# Reshaping a nanobody against a Treponema glutaredoxin domain

The starting design is a 123-residue nanobody (VHH) modelled against a glutaredoxin domain-containing protein from Treponema. All structures and binding effects described here are computed, and none has been measured.

Target sequence: MLNVYGSKMCPDCIELEKAFAAEGVAYEYHDITGNLKELKAFLALRDSNEKFAKAKEKGLIGIPIVQTEDGSLTFKWQEFLKTPPQKAECSDGVCGVPQK

Starting nanobody: QVQLQESGGGLVQPGGSLRLSCAASGDFSDDDSVGWYRQAPGHQRELVAVKYVYVPSRYTESVKGRFTISRDNARKMVYLQMNSLKPEDTAVYYCNAQALVPGPFGLKTEDYWGQGTQVTVSS

Modelled complex:
């Protein structure tokens, strides 16, 4: 069982839930902005884990983050999708749909 | 912030083998997922192989059993061993890394690409 810490106000967290629901990925969602117990649990993880160092340096909360059953933490939630994300032709991180 | 440079492409006969290499530099980390994609003329870029951190590697069906992705974290190298090559494997092969970058509220993945190396399988 995956444990996801996030917020309903976080666009990347919303994207995660949509993608996991579409593929039936099993997870438990911990909304840190709707429950102080969940926020306290998240802060304990954030304060004790070097994985958050880059997020803290940039003044970011550090969500969404996935905790696996063995306690490992990762920001790479896309790895748990059954279908790899489609990648169009890309150059330097810009993929093939014109944006401007 | 990640730079990728492929090498090892070339011309090879059907049934032959090639090993592609990808040198990573910049903010490349052991936690970054890596992959190989290819693009033949007139086709979209397609997945060949991806080596994830937390789940098993994946291969497109047409290369399973013939291609193997690997990496050497100490040297920041990614490899694609290609065996039993077929004419339909002819393409430009691109190295990919999925690295963490700042997003609005946390870290998110972003794709980085090399410039590609040509593999041609022909008599």
């Amino acid at each position: 069982m995956l444990n996801v810490y996030g917020s309903k106000m976080c666009p990347d967290c919303i994207e995660l839930e949509k993608a996991f629901a579409a593929e039936g990925v099993a997870y438990e969602y911990h909304d840190i902005t709707g429950n102080l117990k969940e926020l306290k649990a998240f802060l304990a993880l954030r304060d004790s884990n070097e994985k958050f160092a880059k997020a803290k340096e940039k003044g970011l909360i550090g969500i969404p983050i996935v905790q696996t059953e063995d306690g490992s933490l990762t920001f790479k939630w896309q790895e748990f999708l059954k279908t790899p994300p489609q990648k169009a032709e890309c150059s330097d991180g810009v993929c093939g749909v014109p944006q401007k | 912030q990640v730079q990728l440079q492929e090498s090892g492409g070339g011309l090879v006969q059907p049934g032959g083998s090639l090993r592609l290499s990808c040198a990573a530099s910049g903010d490349f980390s052991d936690d970054d997922s890596v992959g190989w994609y290819r693009q033949a003329p007139g086709h979209q870029r397609e997945l060949v192989a991806v080596k994830y951190v937390y789940v098993p590697s994946r291969y497109t069906e047409s290369v399973k059993g013939r291609f193997t992705i690997s990496r050497d974290n100490a040297r920041k190298m990614v490899y694609l061993q290609m065996n039993s090559l077929k004419p339909e494997d002819t393409a430009v092969y691109y190295c990919n890394a999925q690295a963490l970058v700042p997003g609005p509220f946390g870290l998110k993945t972003e794709d980085y690409w090399g410039q590609g190396t040509q593999v041609t399988v022909s008599s």

Numbering runs sequentially along each chain, without an antibody numbering scheme. In CDR1, binder D31 and D32 form salt bridges with target K51 and K76. CDR2 lies against the target helix bearing E79 and F80. CDR3 reaches furthest: binder F105 and G106 hydrogen-bond to the backbone of the target's I61–I63 loop, L100 and L107 rest on target F75, and K108 pairs with target D12.

Every substitution is in the binder. Each mutant is made from, and compared with, the reference, meaning the best design so far.

## Mutant 1: D31E, R58Q

Combining D31E with R58Q leaves predicted binding about the same. In CDR1, E31 preserves the salt bridge to target K51. In CDR2, the shorter Q58 gives up arginine's hydrogen bonds to the backbone of target L81 and K82, apparently at little net cost. The reference stands.

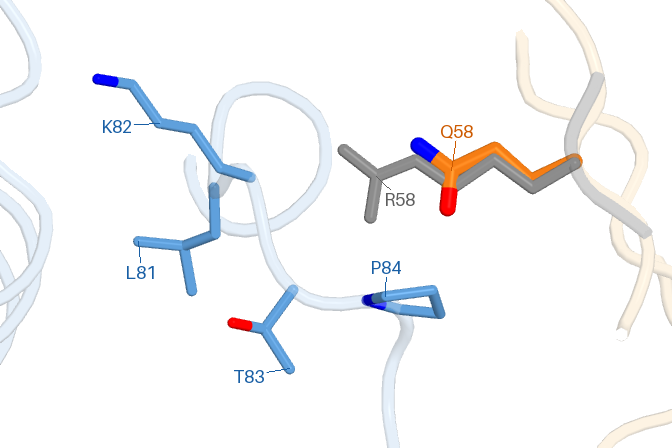
R58Q near target L81, K82 and P84, with the old side chain gray, the new one orange and target residues blue. Throughout, dashed lines are the polar contacts of just the one model drawn; only those that persist from model to model count as bonds in the text.

## Mutant 2: E110W

E110W is expected to have little effect on affinity. This CDR3 glutamate has no lasting target contact, and tryptophan only grazes target P98, which binder W113 now also meets. Bulk at the edge of the interface seems to offer little, and it is not kept.

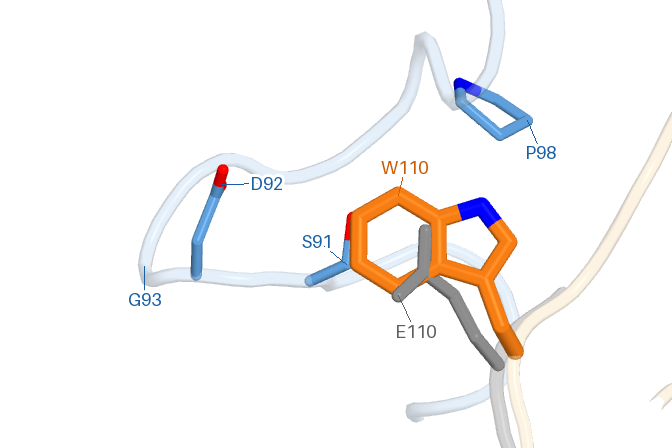
E110W with target S91, D92, G93 and P98.

## Mutant 3: S33Y, F105Y

S33Y with F105Y is predicted to boost binding. In CDR1, Y33 trades serine's hydrogen bond to target E79 for packing against both K76 and E79, whose long side chains offer a ring some nonpolar surface. In CDR3, Y105 still covers target C10 and P11 and adds packing on I61, though it loses the backbone bond to I63. Either tyrosine could be responsible, and both enter the reference.

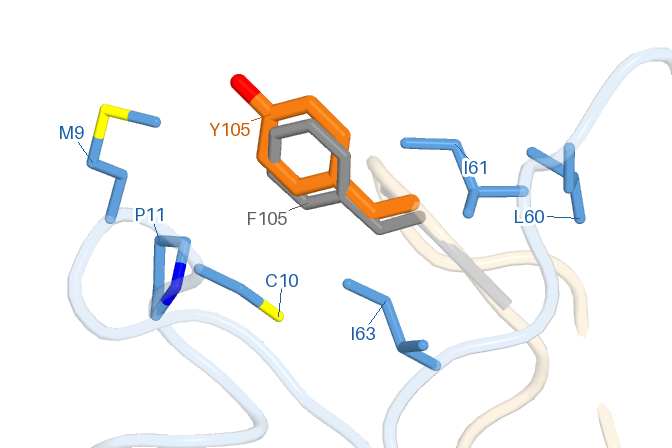
F105Y among target C10, P11, I61 and I63.

## Mutant 4: Y52W, G106Y, L107S, D111E

Together, Y52W, G106Y, L107S and D111E are expected to reduce affinity sharply. No reliable binding geometry emerges, so only the old contacts offer clues. Binder G106 bonds to the backbone of target I63, where a ring may not fit, and serine would forfeit much of L107's packing on target K54, A55 and F75. The other two substitutions may also contribute. None is kept.

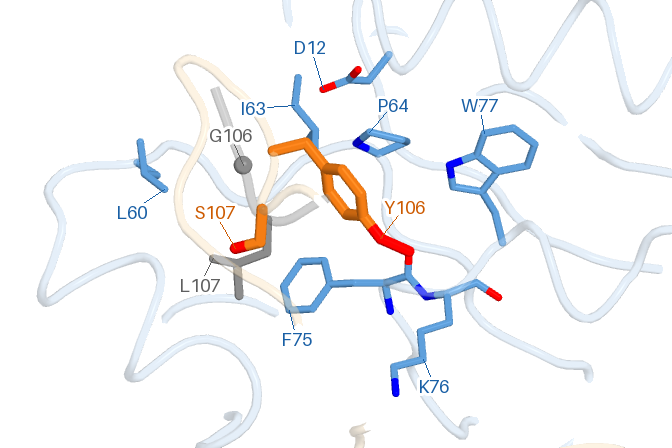
G106Y and L107S with target D12, I63 and F75.

## Mutant 5: G106V, L107F

The CDR3 pair G106V and L107F is far inferior by the score. The complex again cannot be modelled with confidence. Both new residues are hydrophobic but larger, which suggests that this stretch, lying against target I63 and F75, has little spare room. The reference is unchanged.

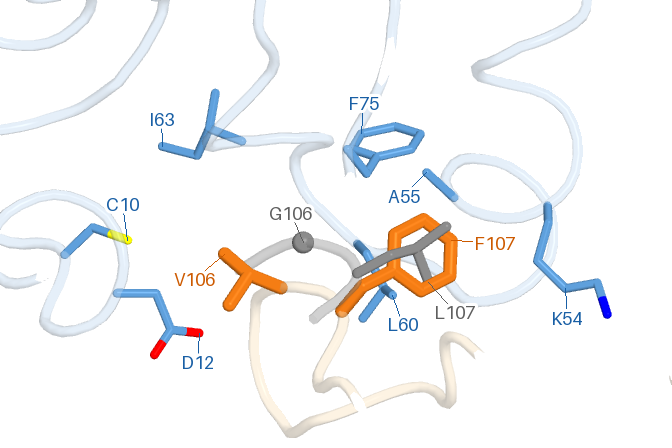
G106V and L107F with target K54, A55, I63 and F75.

## Mutant 6: Y52G, V55T

In CDR2, Y52G plus V55T is predicted to diminish binding. T55 gains hydrogen bonds to target E79 while still touching F80, but G52 has no ring to rest on E79. Binder Y33 also leaves target K76 and picks up P85. The lost packing may outweigh the new bonds, and the pair is set aside.

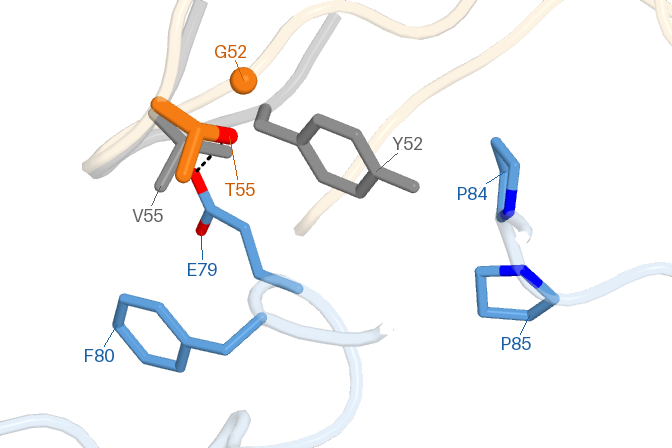
Y52G and V55T beside target E79, F80, P84 and P85.

## Mutant 7: D31E, Y52G, V55T

A large drop in affinity is expected for D31E, Y52G and V55T together. E31 fails to form the salt bridge to target K51, T55 loses target F80, and the backbone bond from binder G106 to target I63 disappears. Only D31E separates this mutant from mutant 6, yet it kept its bridge in mutant 1, so its effect appears to depend on its surroundings. The reference remains.

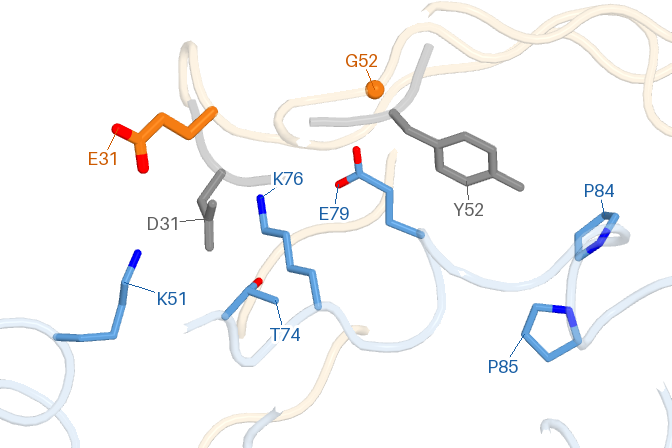
D31E and Y52G with target K51, K76 and E79.

## Mutant 8: D31W, Y33R, Y54Q, G103D

The set D31W, Y33R, Y54Q and G103D is predicted to diminish binding greatly. Its placement is uncertain. Tryptophan cannot replace the salt bridge to target K51, arginine brings positive charge near target K76, and glutamine lacks the ring that Y54 lays on target T74, E79 and F80. Any of these, or the new charge in CDR3, could matter, and all are discarded.

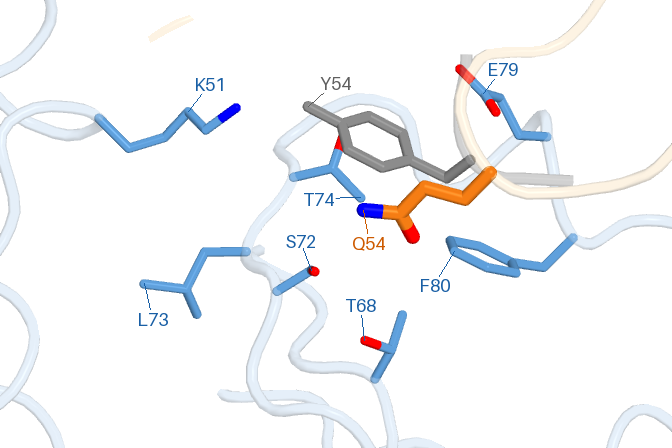
Y54Q, laid onto the earlier design's pose, with target K51, T74, E79 and F80.

## Mutant 9: D31E, Y52H, V53H

With D31E, Y52H and V53H, the design is far inferior by the score. The model settles on no dependable complex. Binder Y52 packs on target E79 and V53 bonds to it through its own backbone, so two histidines might disturb the shape of CDR2. The cause cannot be isolated, and the reference stays.

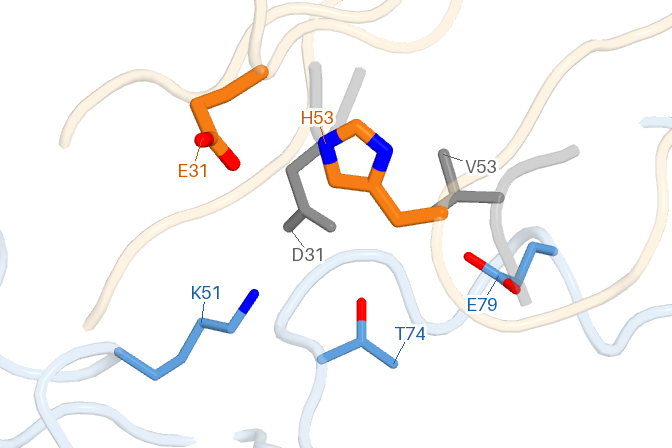
D31E and V53H near target K51, T74 and E79.

## Mutant 10: G106K, L107R, T109E

G106K, L107R and T109E are expected to reduce affinity severely. No trustworthy pose is found. Three charges replace CDR3 residues that fit against target I63, F75 and Q78, and burying charge is generally costly. Binder T109's hydrogen bond to target Q78 is also at risk. These substitutions are dropped.

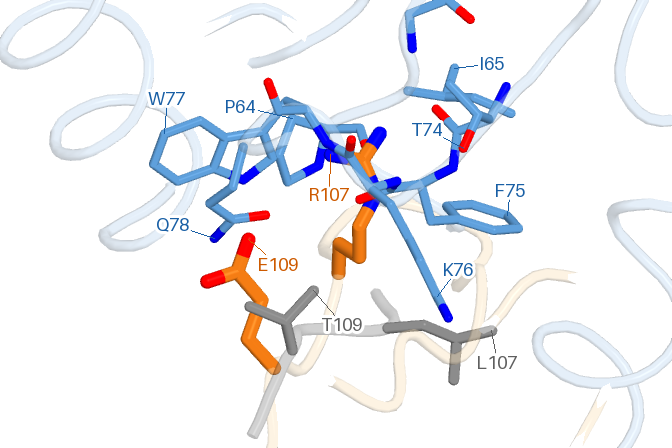
L107R and T109E, laid onto the earlier design's pose, near target F75, K76 and Q78.

## Mutant 11: Y52G

On its own, Y52G is predicted to diminish binding. Besides the ring's contact with target E79, binder Y33 and Q98 lose their contacts with target K76, and framework Y37 loses a hydrogen bond to target P85. In this background the tyrosine seems to support neighbouring contacts, and the reference retains it.

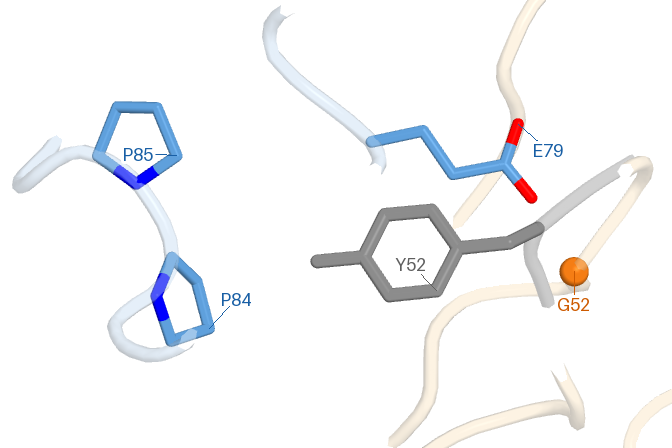
Y52G with target E79, P84 and P85.

## Mutant 12: D31E, A99G, K108R

D31E, A99G and K108R make the design superior by the score. The contacts do not show why: E31 still pairs with target K51, R108 still pairs with target D12, and CDR3 position 99 still only brushes target K76. Longer charged side chains or a more flexible loop might ease the fit. All three join the reference.

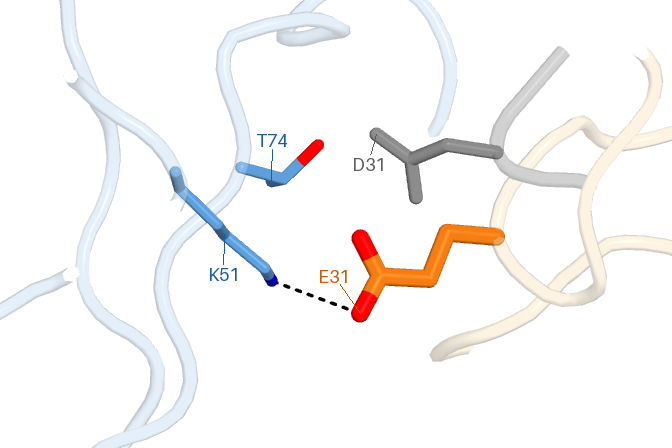
D31E beside target K51 and T74.

## Mutant 13: D32N, V55T, S57T, Q98V

Introducing D32N, V55T, S57T and Q98V is expected to enhance affinity. Similar in size to valine, T55 keeps the packing on target F80 while adding a hydrogen bond to the backbone of E79. Binder Y105 regains its backbone bond to target I63, and T57 stays clear of the target. N32 and V98 give up a salt bridge and a hydrogen bond to target K76, so those links appear dispensable here. The four are carried forward together.

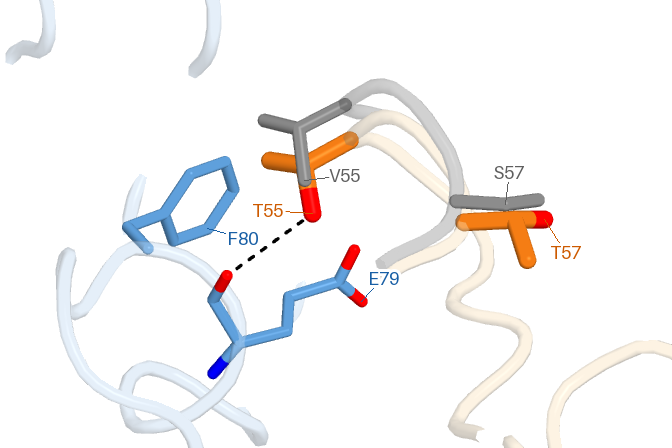
V55T and S57T near target E79 and F80.

## Mutant 14: P104R

P104R is about level with the reference by the score. Like proline, arginine at this CDR3 position only skims target D12 and L60, forming no salt bridge despite the nearby acid. Binder Y105 loses its backbone bond to target I63. Proline stays.

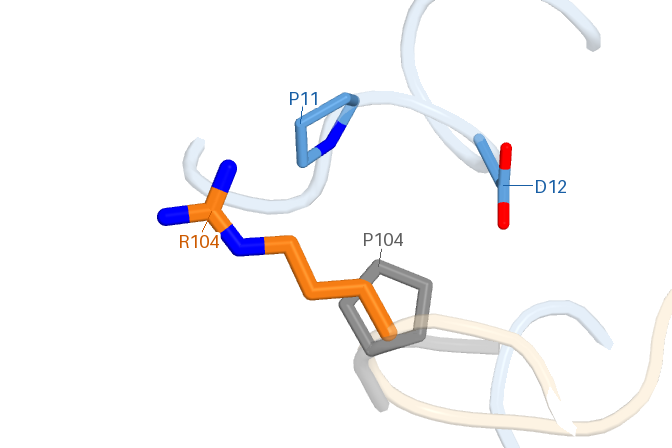
P104R near target P11 and D12.

## Mutant 15: Y105W, L107K

Pairing Y105W with L107K is predicted to diminish binding steeply. The resulting pose is unreliable. Tryptophan may be too large for the site at target C10 and P11, while lysine would put a positive charge beside target K54 and F75. Neither explanation is tested alone, and neither substitution is kept.

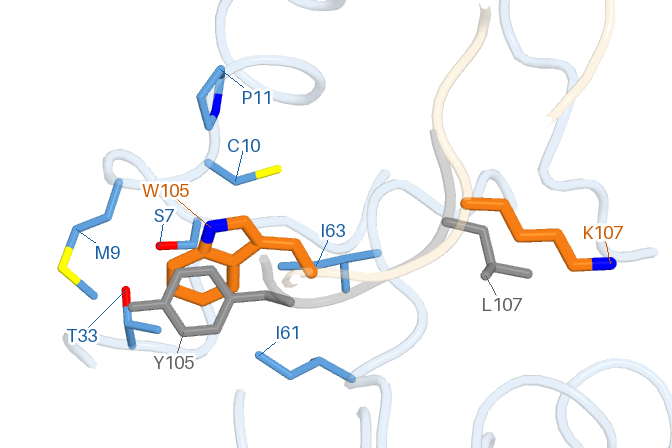
Y105W and L107K with target C10, P11, I61 and I63.

## Mutant 16: E31Y, G99V, P104L

Affinity is expected to fall a long way with E31Y, G99V and P104L. No convincing complex is obtained. Tyrosine removes the charge that pairs with target K51, as tryptophan does in mutant 8. Binder positions 99 and 104 have little target contact, but could alter the shape of CDR3. The reference holds.

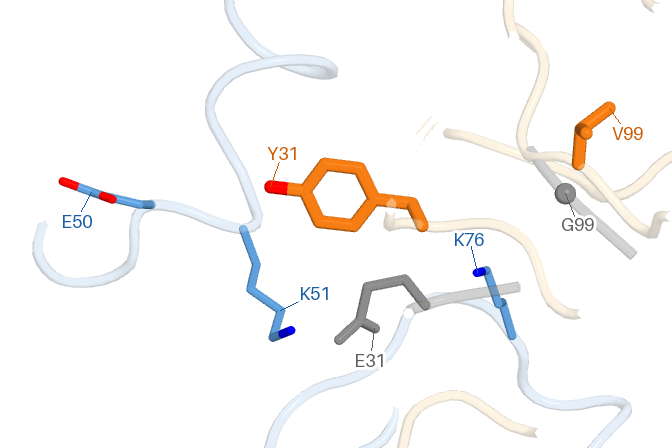
E31Y and G99V near target E50, K51 and K76.

## Mutant 17: Y52G

Made in the present reference, Y52G is predicted to boost binding. Packing on target E79 is again largely lost, but binder T55 shifts its hydrogen bond from the backbone of E79 to the side chain, and binder R58 now bonds to that backbone. Framework Y37 moves from target K87 to Q86. The reversal from mutant 11 suggests that the substitutions adopted since then let CDR2 settle differently, although mutants 6 and 7 show that T55 is not enough. G52 is kept.

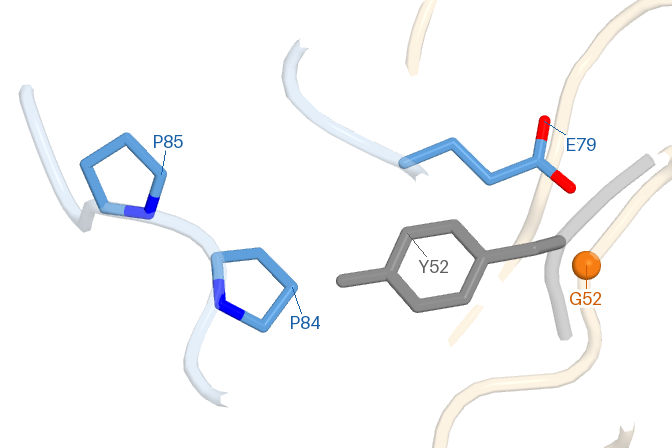
Y52G beside target E79, P84 and P85.

## The resulting design

Mutant 17 is the best design overall, far superior to the start by the score and with a confidently modelled interface. It carries D31E, D32N, S33Y, Y52G, V55T, S57T, Q98V, A99G, F105Y and K108R.

Final nanobody: QVQLQESGGGLVQPGGSLRLSCAASGDFSDENYVGWYRQAPGHQRELVAVKGVYTPTRYTESVKGRFTISRDNARKMVYLQMNSLKPEDTAVYYCNAVGLVPGPYGLRTEDYWGQGTQVTVSS

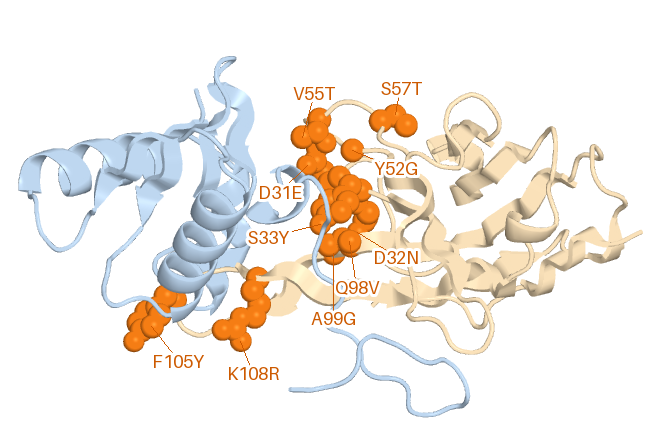
The final complex, with the target pale blue, the binder pale orange and side chains that differ from the start as orange spheres.

## What the target asks of a binder

The predictions favor an acid at binder position 31 for target K51 and a base at 108 for target D12. Around target K76, E79 and F80, they favor tyrosines at binder 33 and 54 and a small hydrogen-bonding residue such as threonine at 55. Glycine at 52 helps only in the final background, so it needs reassessing whenever the rest of the binder changes.

In CDR3, the favored arrangement is tyrosine at 105 over target C10 and P11, glycine at 106 against the I63 backbone, leucines at 100 and 107 on F75, and threonine at 109 beside Q78. The predictions argue against bulk or charge at binder 106 and 107 and against aromatics at 31, though these were tested only in combinations. Larger side chains at the peripheral positions 104 and 110 bring no predicted gain.